A nanobody against a bacterial MobA-like protein

A proline set in a helix was the most distinctive residue of this site on a bacterial MobA-like NTP transferase domain-containing protein. Together with a nearby leucine and alanine, its ring formed a small nonpolar patch among charged side chains. Nanobody variants directed at this surface were ranked one at a time, each against the best design so far, called the incumbent. All structures and effects on binding were computed, and none was measured.

The target sequence was: MQRIAALVLAGGLSRRLGYPKQLVELCGKPALQWVLDAVQRTSLEPRVLVLNPDVARSRALETEGFIVVVNERAGEGQSTSIRAGLAVLPDDVDAVVFFLGDQPFVNPAVAALLVDRFRATRAAIVRPRYADGPGHPILIARRLFPELLALEGDTGARPVLARHRDEIVTCDVPERSIPLDLDTPEDIERARQLCREQCHEP

The starting nanobody was: EVQLVESGGGLVQPGRSLTLSCAASGFTVSTNFMGWYRQAPGKQRELVAAILLEFIHYADSVKGRFTISRDNAKNSIYLQMNSLRPEDTALYYCAAFVKRTLELYWGQGTQVTVSS

Folding the sequences together gives this model.
Amino acid sequence: MQRIAALVLAGGLSRRLGYPKQLVELCGKPALQWVLDAVQRTSLEPRVLVLNPDVARSRALETEGFIVVVNERAGEGQSTSIRAGLAVLPDDVDAVVFFLGDQPFVNPAVAALLVDRFRATRAAIVRPRYADGPGHPILIARRLFPELLALEGDTGARPVLARHRDEIVTCDVPERSIPLDLDTPEDIERARQLCREQCHEP
Amino acid sequence: EVQLVESGGGLVQPGRSLTLSCAASGFTVSTNFMGWYRQAPGKQRELVAAILLEFIHYADSVKGRFTISRDNAKNSIYLQMNSLRPEDTALYYCAAFVKRTLELYWGQGTQVTVSS
């Protein structure tokens, strides 16, 4: 049985009103906590969470069940968070599903579809296709970890995806659109509206 | 006290070979990311080859000509460079990402110059 981990990238720095965007409350819960709760509904193991030091010090998150990595180099770019997260994985992990810490409404069922497709194809990369385009989460196989660890700067995994574009297996998903990013005040207001619709669920 | 010390650089004619060495101390090369990078004058530093456990990656420009290897007993990595070209001229760096410290370390570099 292939061992497939989750890696939540939440080391990004933000200057929004002096308050980290990971901790913006959506219906009484930090935005990043929505991501963590979704990942906990997956079968992925181990689960790694990469934070910047400010978010880690806040103690605002329920991180039980996660290996928490504090990335002191987060300001040097997203490549540092990828390296920090991959470094703590056990040697027997066959693939990693990458989650973005600023997409609070990620559907854990998408991760399950990626895992099923990976097991069927042994692909180097499995990526979801939403109605409006490709997005996250993204599954990347262990054989690409040296390339991910070699990344520099703030590009994230994009150079690796570009180099291997002929090896990407796409997974059509039932979700209508790519999960909302939290980057602007308008995004936050949209997210609060969306979580109010979901908060009526028992 | 992680240290990386490169050696083996020099001036060679096109088509010839060189072997670079990187001796590591303060961590074990067998269980950590190791890589060779290079920087030509006026260009950005680029990855040449990387190794982690049994997995190896090469840049497209060197695949088939360069070989990265590891000697666990000497706690060292090597870069065998065959069929050298003038465009391989660069300062070559050994790099390590060490799990214990979560830091990326660089050697001081060794110059390789390929000219006729």
């Amino acid at each position: 049985m292939q061992r497939i981990a989750a890696l939540v990238l939440a080391g990004g720095l933000s200057r929004r009103l002096g308050y980290p965007k990971q901790l913006v409350e959506l219906c009484g819960k930090p935005a990043l906590q929505w991501v963590l709760d979704a990942v906990q509904r997956t079968s992925l193991e181990p689960r790694v969470l990469v934070l910047n030091p400010d978010v880690a010090r806040s103690r605002a998150l329920e991180t039980e069940g996660f290996i928490v990595v504090v990335n002191e180099r987060a300001g040097e770019g997203q490549s540092t968070s990828i390296r920090a997260g991959l470094a703590v994985l056990p040697d027997d992990v066959d693939a990693v599903v990458f989650f973005l810490g600023d997409q609070p409404f990620v559907n854990p069922a998408v991760a399950a579809l990626l895992v099923d497709r990976f097991r069927a194809t042994r692909a180097a990369i499995v990526r979801p296709r939403y109605a409006d385009g490709p997005g996250h989460p993204i599954l990347i196989a262990r054989r690409l970890f040296p390339e991910l660890l070699a990344l520099e700067g703030d590009t994230g995994a994009r150079p690796v995806l570009a180099r291997h574009r002929d090896e990407i297996v796409t997974c059509d998903v039932p979700e209508r659109s790519i999960p909302l990013d939290l980057d602007t005040p308008e995004d936050i207001e949209r997210a609060r509206q969306l979580c109010r619709e979901q908060c009526h669920e028992p | 006290e992680v240290q990386l010390v490169e050696s083996g650089g020099g001036l060679v004619q096109p088509g010839r070979s060189l072997t670079l060495s990187c001796a590591a101390s303060g961590f074990t090369v067998s269980t950590n990311f190791m890589g060779w990078y290079r920087q030509a004058p006026g260009k950005q530093r680029e990855l040449v080859a990387a190794i982690l456990l049994e997995f190896i990656h090469y840049a497209d420009s060197v695949k088939g000509r360069f070989t990265i290897s590891r000697d666990n007993a000497k706690n060292s990595i090597y870069l065998q460079m065959n069929s050298l070209r003038p465009e391989d001229t660069a300062l070559y760096y050994c790099a390590a990402f060490v799990k214990r410290t979560l830091e990326l370390y660089w050697g001081q570099g060794t110059q390789v110059t390929v000219s006729s």

Residues were numbered sequentially along each chain, not by an antibody scheme. In the starting model, the binder's Phe33 lay across the target's Pro146, Leu149 and Ala150, with CDR2 alongside. CDR3 met the target helix carrying Arg83, Ala84 and Ala87, while framework residues reached target Ala150 and Glu152.

The first design carried H57F in CDR2, and its predicted affinity was essentially unchanged. Phenylalanine rested against the target's Glu147 and Arg163, as histidine had. Elsewhere, binder Phe97 exchanged a contact with target Ala84 for one with Leu149, and binder Glu54 lost its salt bridge to target Arg142. Gains and losses may have cancelled, and the starting design remained the incumbent.

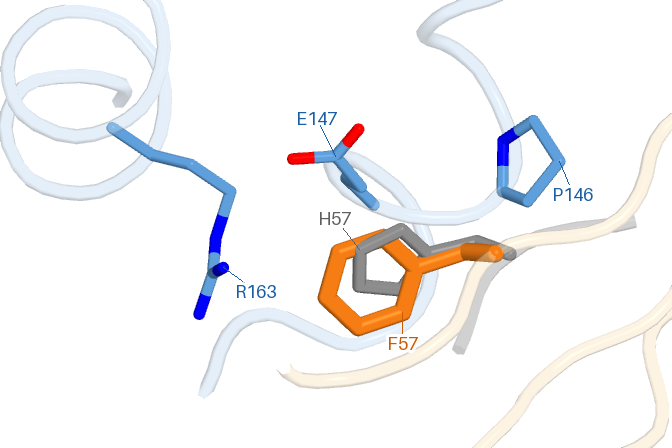
H57F is shown with the old side chain in gray, the new one in orange, and target Pro146, Glu147 and Arg163 in blue. Only one of the repeated predictions is pictured each time, with dashes for its possible hydrogen bonds; the text counts only contacts that most of the models share.

H57Y, at the same position, was expected to hurt. Histidine had lain against target Glu147 and Arg163, but the tyrosine variant could not be placed reliably on the target, so its contacts were unknown. Since tyrosine differs from phenylalanine only by a hydroxyl, that group may have lacked room or a suitable partner.

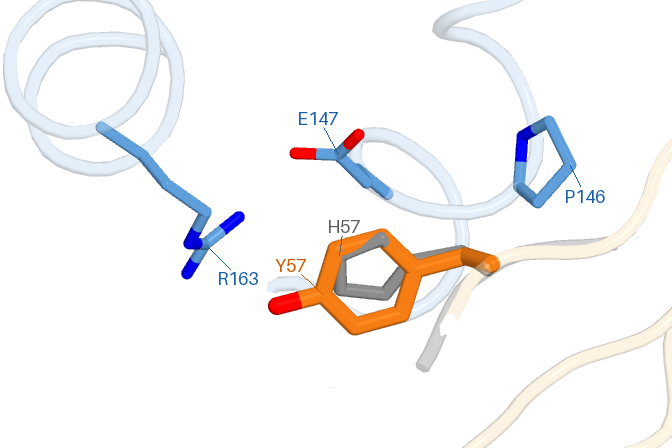
H57Y is shown beside target Pro146, Glu147 and Arg163.

With L52I, also in CDR2, predicted affinity fell. The original leucine touched target Leu149, and the variant gave no dependable model of the complex. Isoleucine is just as large and nonpolar, but it branches next to the backbone, which may have drawn its bulk away from the target surface.

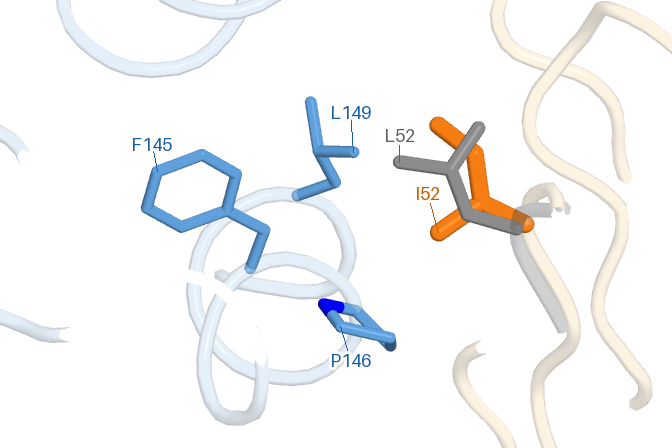
The L52I variant is laid onto the earlier design's pose, near target Phe145, Pro146 and Leu149.

F97W enlarged an aromatic side chain in CDR3 and lowered predicted affinity. Phenylalanine had lain along the target helix at Arg83, Ala84 and Ala87. Alanines leave shallow spaces on a helix face that a flat ring can cover, and the larger indole perhaps overfilled this one, although the variant's placement was too uncertain to show it.

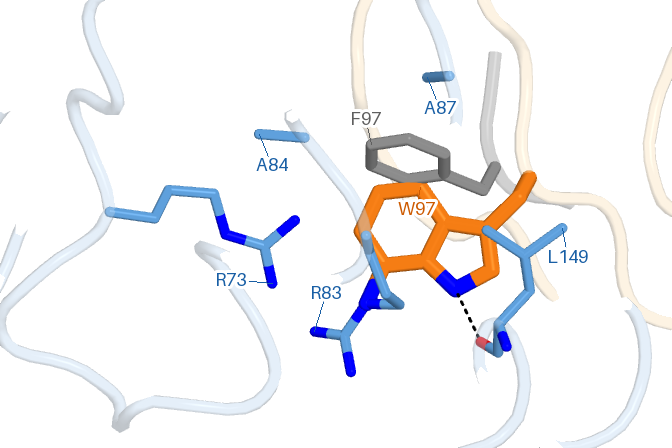
F97W is shown with target Arg73, Arg83, Ala84, Ala87 and Leu149.

The CDR2 mutation A50L was expected to hurt binding. Alanine only grazed target Pro146, and no trustworthy arrangement emerged with leucine in its place. A light contact need not mean that there is a cavity to fill, and the added carbons may have crowded the proline or neighboring binder residues.

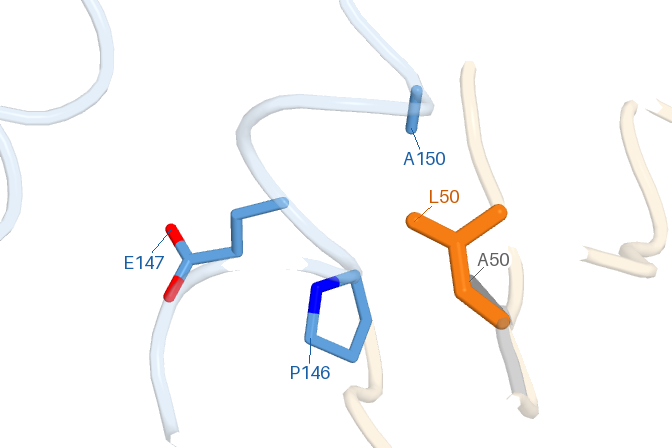
The A50L variant is laid onto the earlier design's pose, beside target Pro146, Glu147 and Ala150.

In CDR1, F33I brought a fall in predicted affinity. Phenylalanine had covered the target's nonpolar patch of Pro146, Leu149 and Ala150, whereas the position of the isoleucine variant was unresolved. Aromatic faces pair well with proline rings, and a shorter, branched side chain probably could not span the same surface.

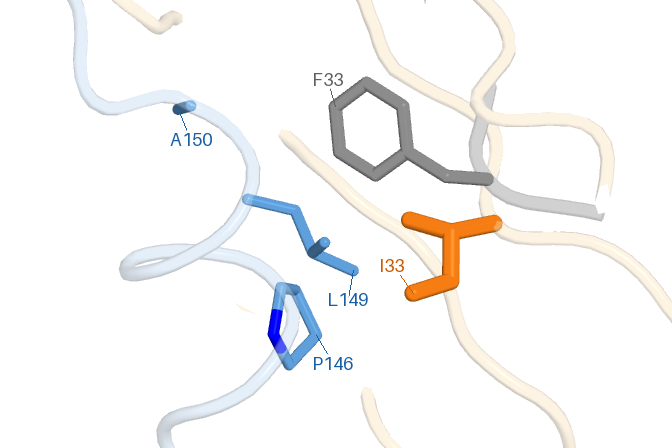
F33I is shown against target Pro146, Leu149 and Ala150.

E54D shortened an acidic side chain in CDR2, and predicted affinity dropped. Glutamate had formed a salt bridge with target Arg142. The variant yielded no reliable contacts, but because aspartate keeps the charge and loses a methylene group, insufficient reach was a plausible explanation.

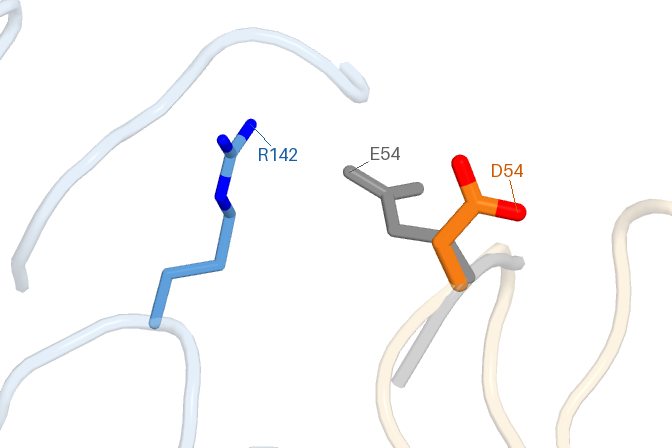
E54D is shown with target Arg142.

E54Y put an aromatic ring at that position and was also expected to hurt. Again the complex could not be modelled with confidence. Tyrosine can stack against an arginine, but it could not have reproduced the salt bridge to target Arg142. Taken with the aspartate result, this suggested that binder position 54 needed both length and negative charge.

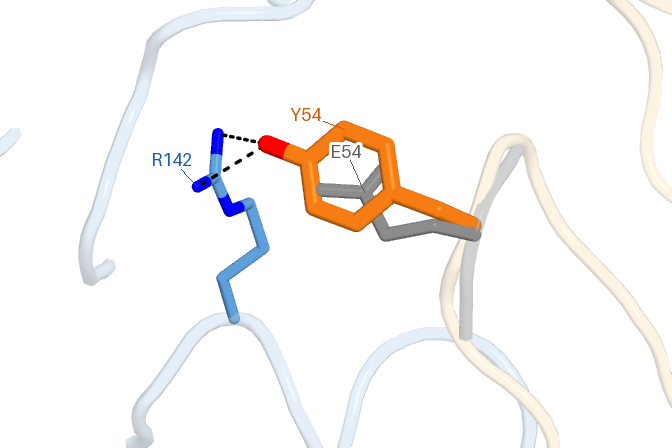
E54Y is shown next to target Arg142.

Next door in CDR2, L53F reduced predicted affinity. Leucine had rested against Asp91 in a target loop, and the phenylalanine variant found no well-defined binding position. A broad, rigid ring may have fitted poorly beside the carboxylate, but the contacts did not establish a cause.

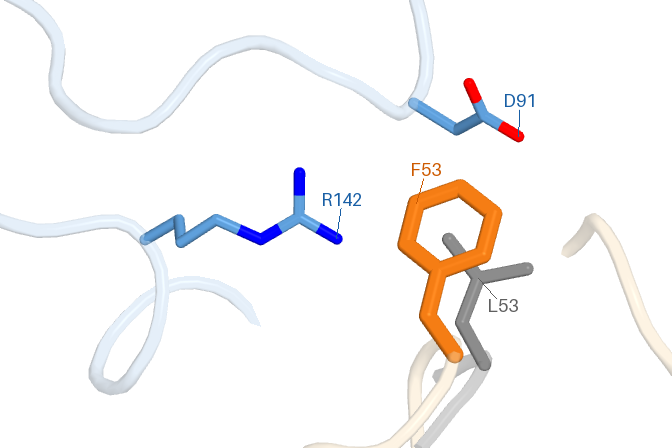
L53F is shown with target Asp91 and Arg142.

The design carrying L102N in CDR3 was expected to bind less well. Leucine had only brushed the target's Val69, Ala84, Ala87 and Val88, and no firm picture of the asparagine variant was obtained. Those target residues are all nonpolar, so even loose cover by leucine may have suited them better than a polar amide.

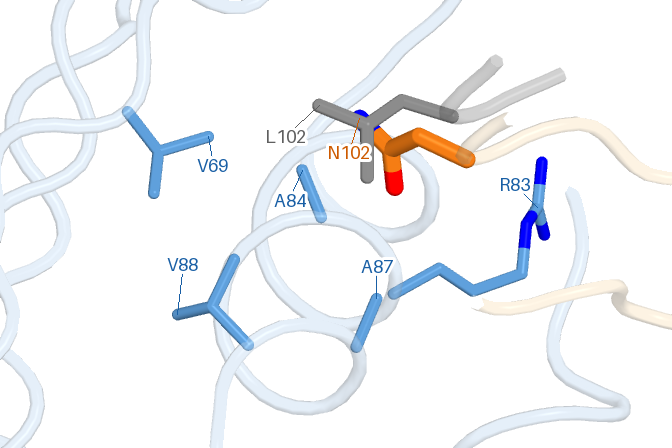
L102N is shown near target Val69, Arg83, Ala84, Ala87 and Val88.

When L102R placed a long, charged side chain there, predicted affinity again fell. Leucine's glancing contacts gave way to a complex too uncertain to interpret. The target's valines and alanines offered no countercharge, and both substitutions were consistent with a preference for a nonpolar residue, whether for contact or for the shape of CDR3.

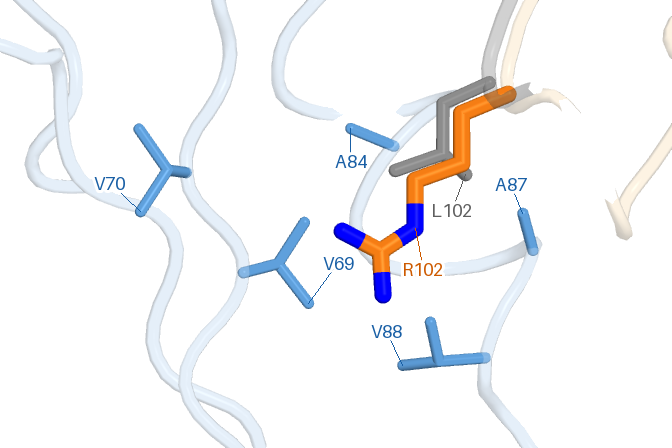
L102R is shown near target Val69, Val70, Ala84, Ala87 and Val88.

F97Y added a hydroxyl to the CDR3 phenylalanine, a change expected to hurt. Whether the ring still lay on target Arg83, Ala84 and Ala87 could not be determined. As with tryptophan, the side chain had become larger and more polar, and either property may have spoiled the fit. The starting design was still the incumbent.

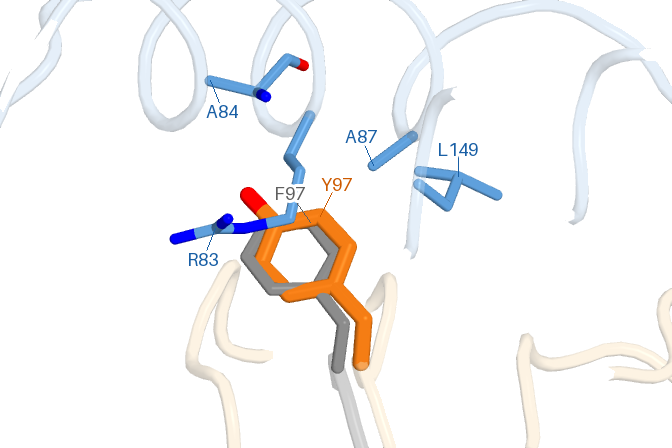
F97Y is shown with target Arg83, Ala84, Ala87 and Leu149.

With F55E in CDR2, predicted affinity rose sharply. Phenylalanine had lain against the target's Arg142, Arg143 and Pro146. Glutamate kept those contacts and added a salt bridge to Arg142, while binder Ala50 settled against target Pro146. Its methylene groups apparently supplied enough packing, and its carboxylate complemented a positively charged stretch of helix. This design became the incumbent.

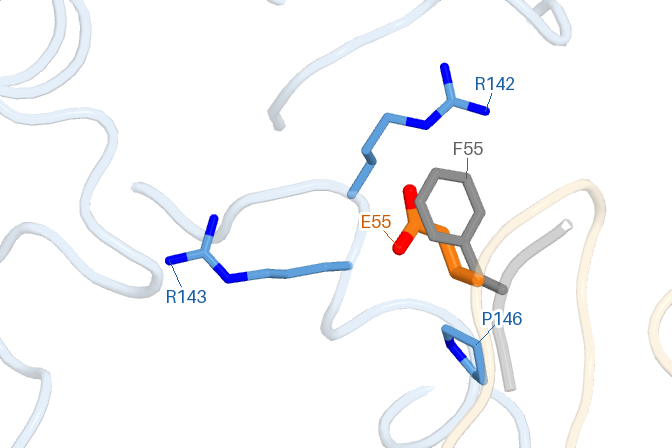
F55E is shown against target Arg142, Arg143 and Pro146.

H57F was then made in the design carrying Glu55, and here it was expected to help. In that incumbent, histidine touched target Glu147 and formed a hydrogen bond with it. Phenylalanine gave up the bond but lay against both Glu147 and Arg163 of the target, while binder Ala50 eased away from target Pro146. The broader packing seemed to outweigh those losses. The same mutation had been neutral earlier, so its value depended on position 55, perhaps because glutamate there steadied CDR2. The new incumbent carried F55E+H57F.

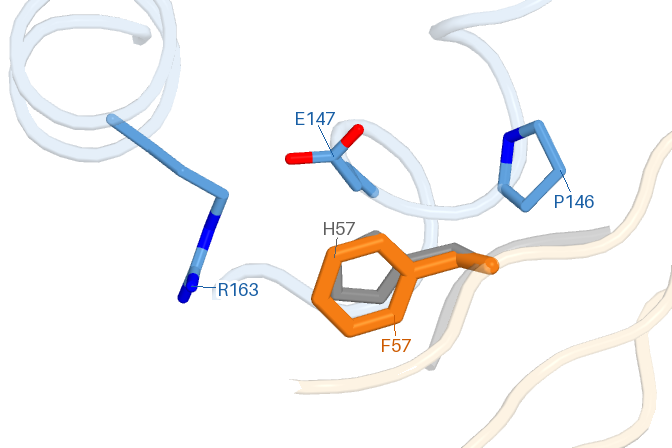
H57F is shown with target Pro146, Glu147 and Arg163.

F97N, in CDR3, sent predicted affinity steeply down. The incumbent's phenylalanine pressed on target Arg83 and Ala87, whereas asparagine made only faint contact with these and with Leu149. Binder Leu52 also lost its contact with target Leu149. The small amide probably left the helix face poorly covered, and alongside the tryptophan and tyrosine results it pointed to a close fit for a plain phenyl ring.

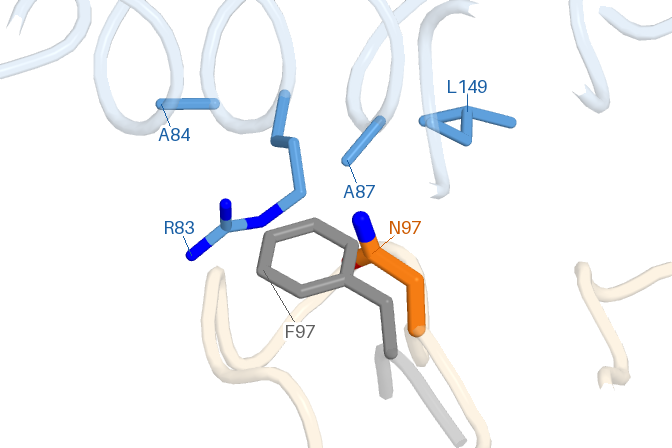
F97N is shown beside target Arg83, Ala84, Ala87 and Leu149.

E55N exchanged the newly introduced CDR2 acid for an amide and was expected to hurt greatly. Asparagine still touched target Arg143 and Pro146, but it lost both the packing and the salt bridge with Arg142. Glutamate had now far outranked both a large nonpolar residue and a small polar one, which implicated its charge, although asparagine's shorter reach may also have counted. Glu55 was retained.

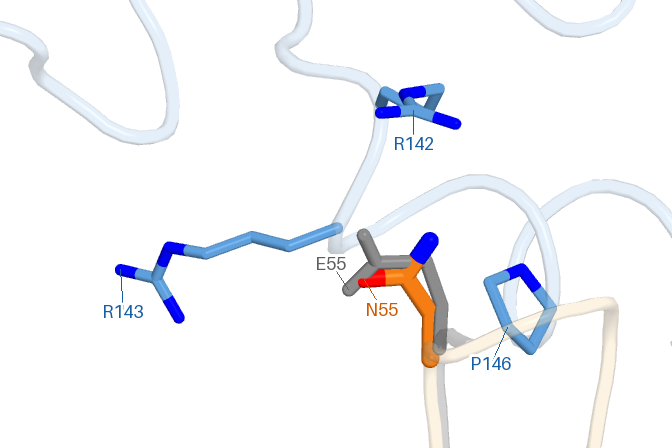
E55N is shown with target Arg142, Arg143 and Pro146.

The CDR2 mutation L52Y produced a large rise in predicted affinity. Where leucine had reached only target Leu149, tyrosine kept that contact and extended to Phe145 and Pro146. The long, flat side chain probably covered the nonpolar face of the helix more completely, something the compact isoleucine could not have done. The mutation was carried forward with F55E+H57F.

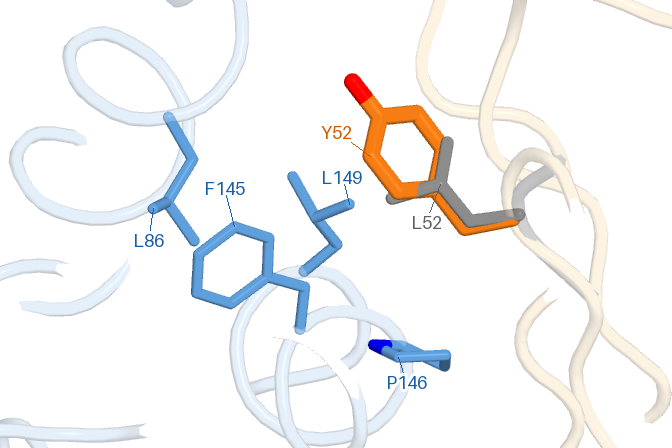
L52Y is shown among target Leu86, Phe145, Pro146 and Leu149.

F57R introduced a positive charge into CDR2, and predicted affinity fell. Phenylalanine had rested on target Glu147 and Arg163. Arginine touched target Pro146 and Glu147 and formed a salt bridge with the latter, but it lost Arg163; binder Ala50 meanwhile regained its contact with Pro146. The new ion pair may not have repaid the cost of shedding water and bringing a like charge near target Arg163. Phe57 stayed.

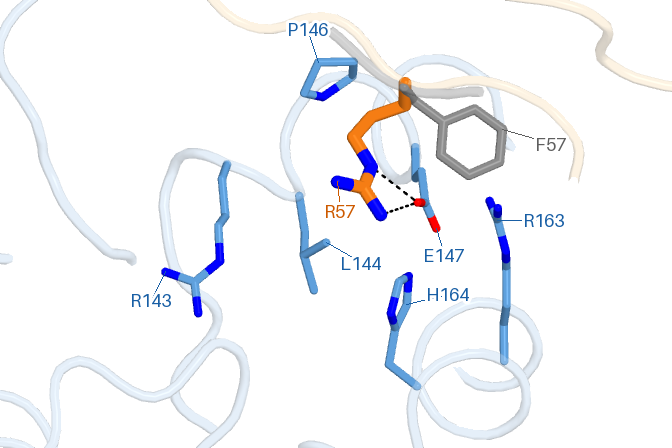
F57R is shown with target Arg143, Pro146, Glu147, Arg163 and His164.

The best design overall carried L52Y+F55E+H57F, all in CDR2. Its predicted affinity was far above that of the start, and its interface was modelled with confidence.

Its sequence was: EVQLVESGGGLVQPGRSLTLSCAASGFTVSTNFMGWYRQAPGKQRELVAAIYLEEIFYADSVKGRFTISRDNAKNSIYLQMNSLRPEDTALYYCAAFVKRTLELYWGQGTQVTVSS

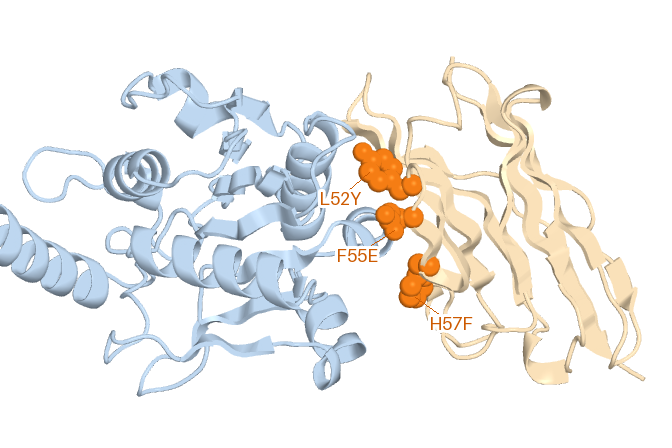
The whole final complex is shown with the target in pale blue, the binder in pale orange, and the side chains changed by L52Y+F55E+H57F as orange spheres.

The predictions favored a binder that covered the target's helices with aromatic rings and met the surrounding charges with opposite ones. Binder Phe33 and Tyr52 shared the patch around target Pro146 and Leu149, binder Phe57 lay on target Glu147 and Arg163, and binder Phe97 fitted against target Arg83 and Ala87. Glutamate was preferred at binder positions 54 and 55, both paired with target Arg142. Further salt bridges joined binder Arg45, Lys99 and Glu103 to target Glu152, Asp91 and Arg73, respectively. Binder Tyr37 hydrogen-bonded to the backbone of target Ala150, with binder Leu47 packed beside it, and binder Trp106 rested on target Glu152, though none of these supporting positions was varied.

The predictions disfavored shortening the acid at binder position 54, removing the charge at 54 or 55, isoleucine at 33 or 52, and tyrosine or arginine at 57. They also weighed against extra bulk at 50 or 53, polar replacements for Leu102, and every tested departure from phenylalanine at 97. Neither a larger ring nor an added salt bridge was enough in itself: each was expected to help only where it appeared to suit the shape and charge of the neighboring target residues.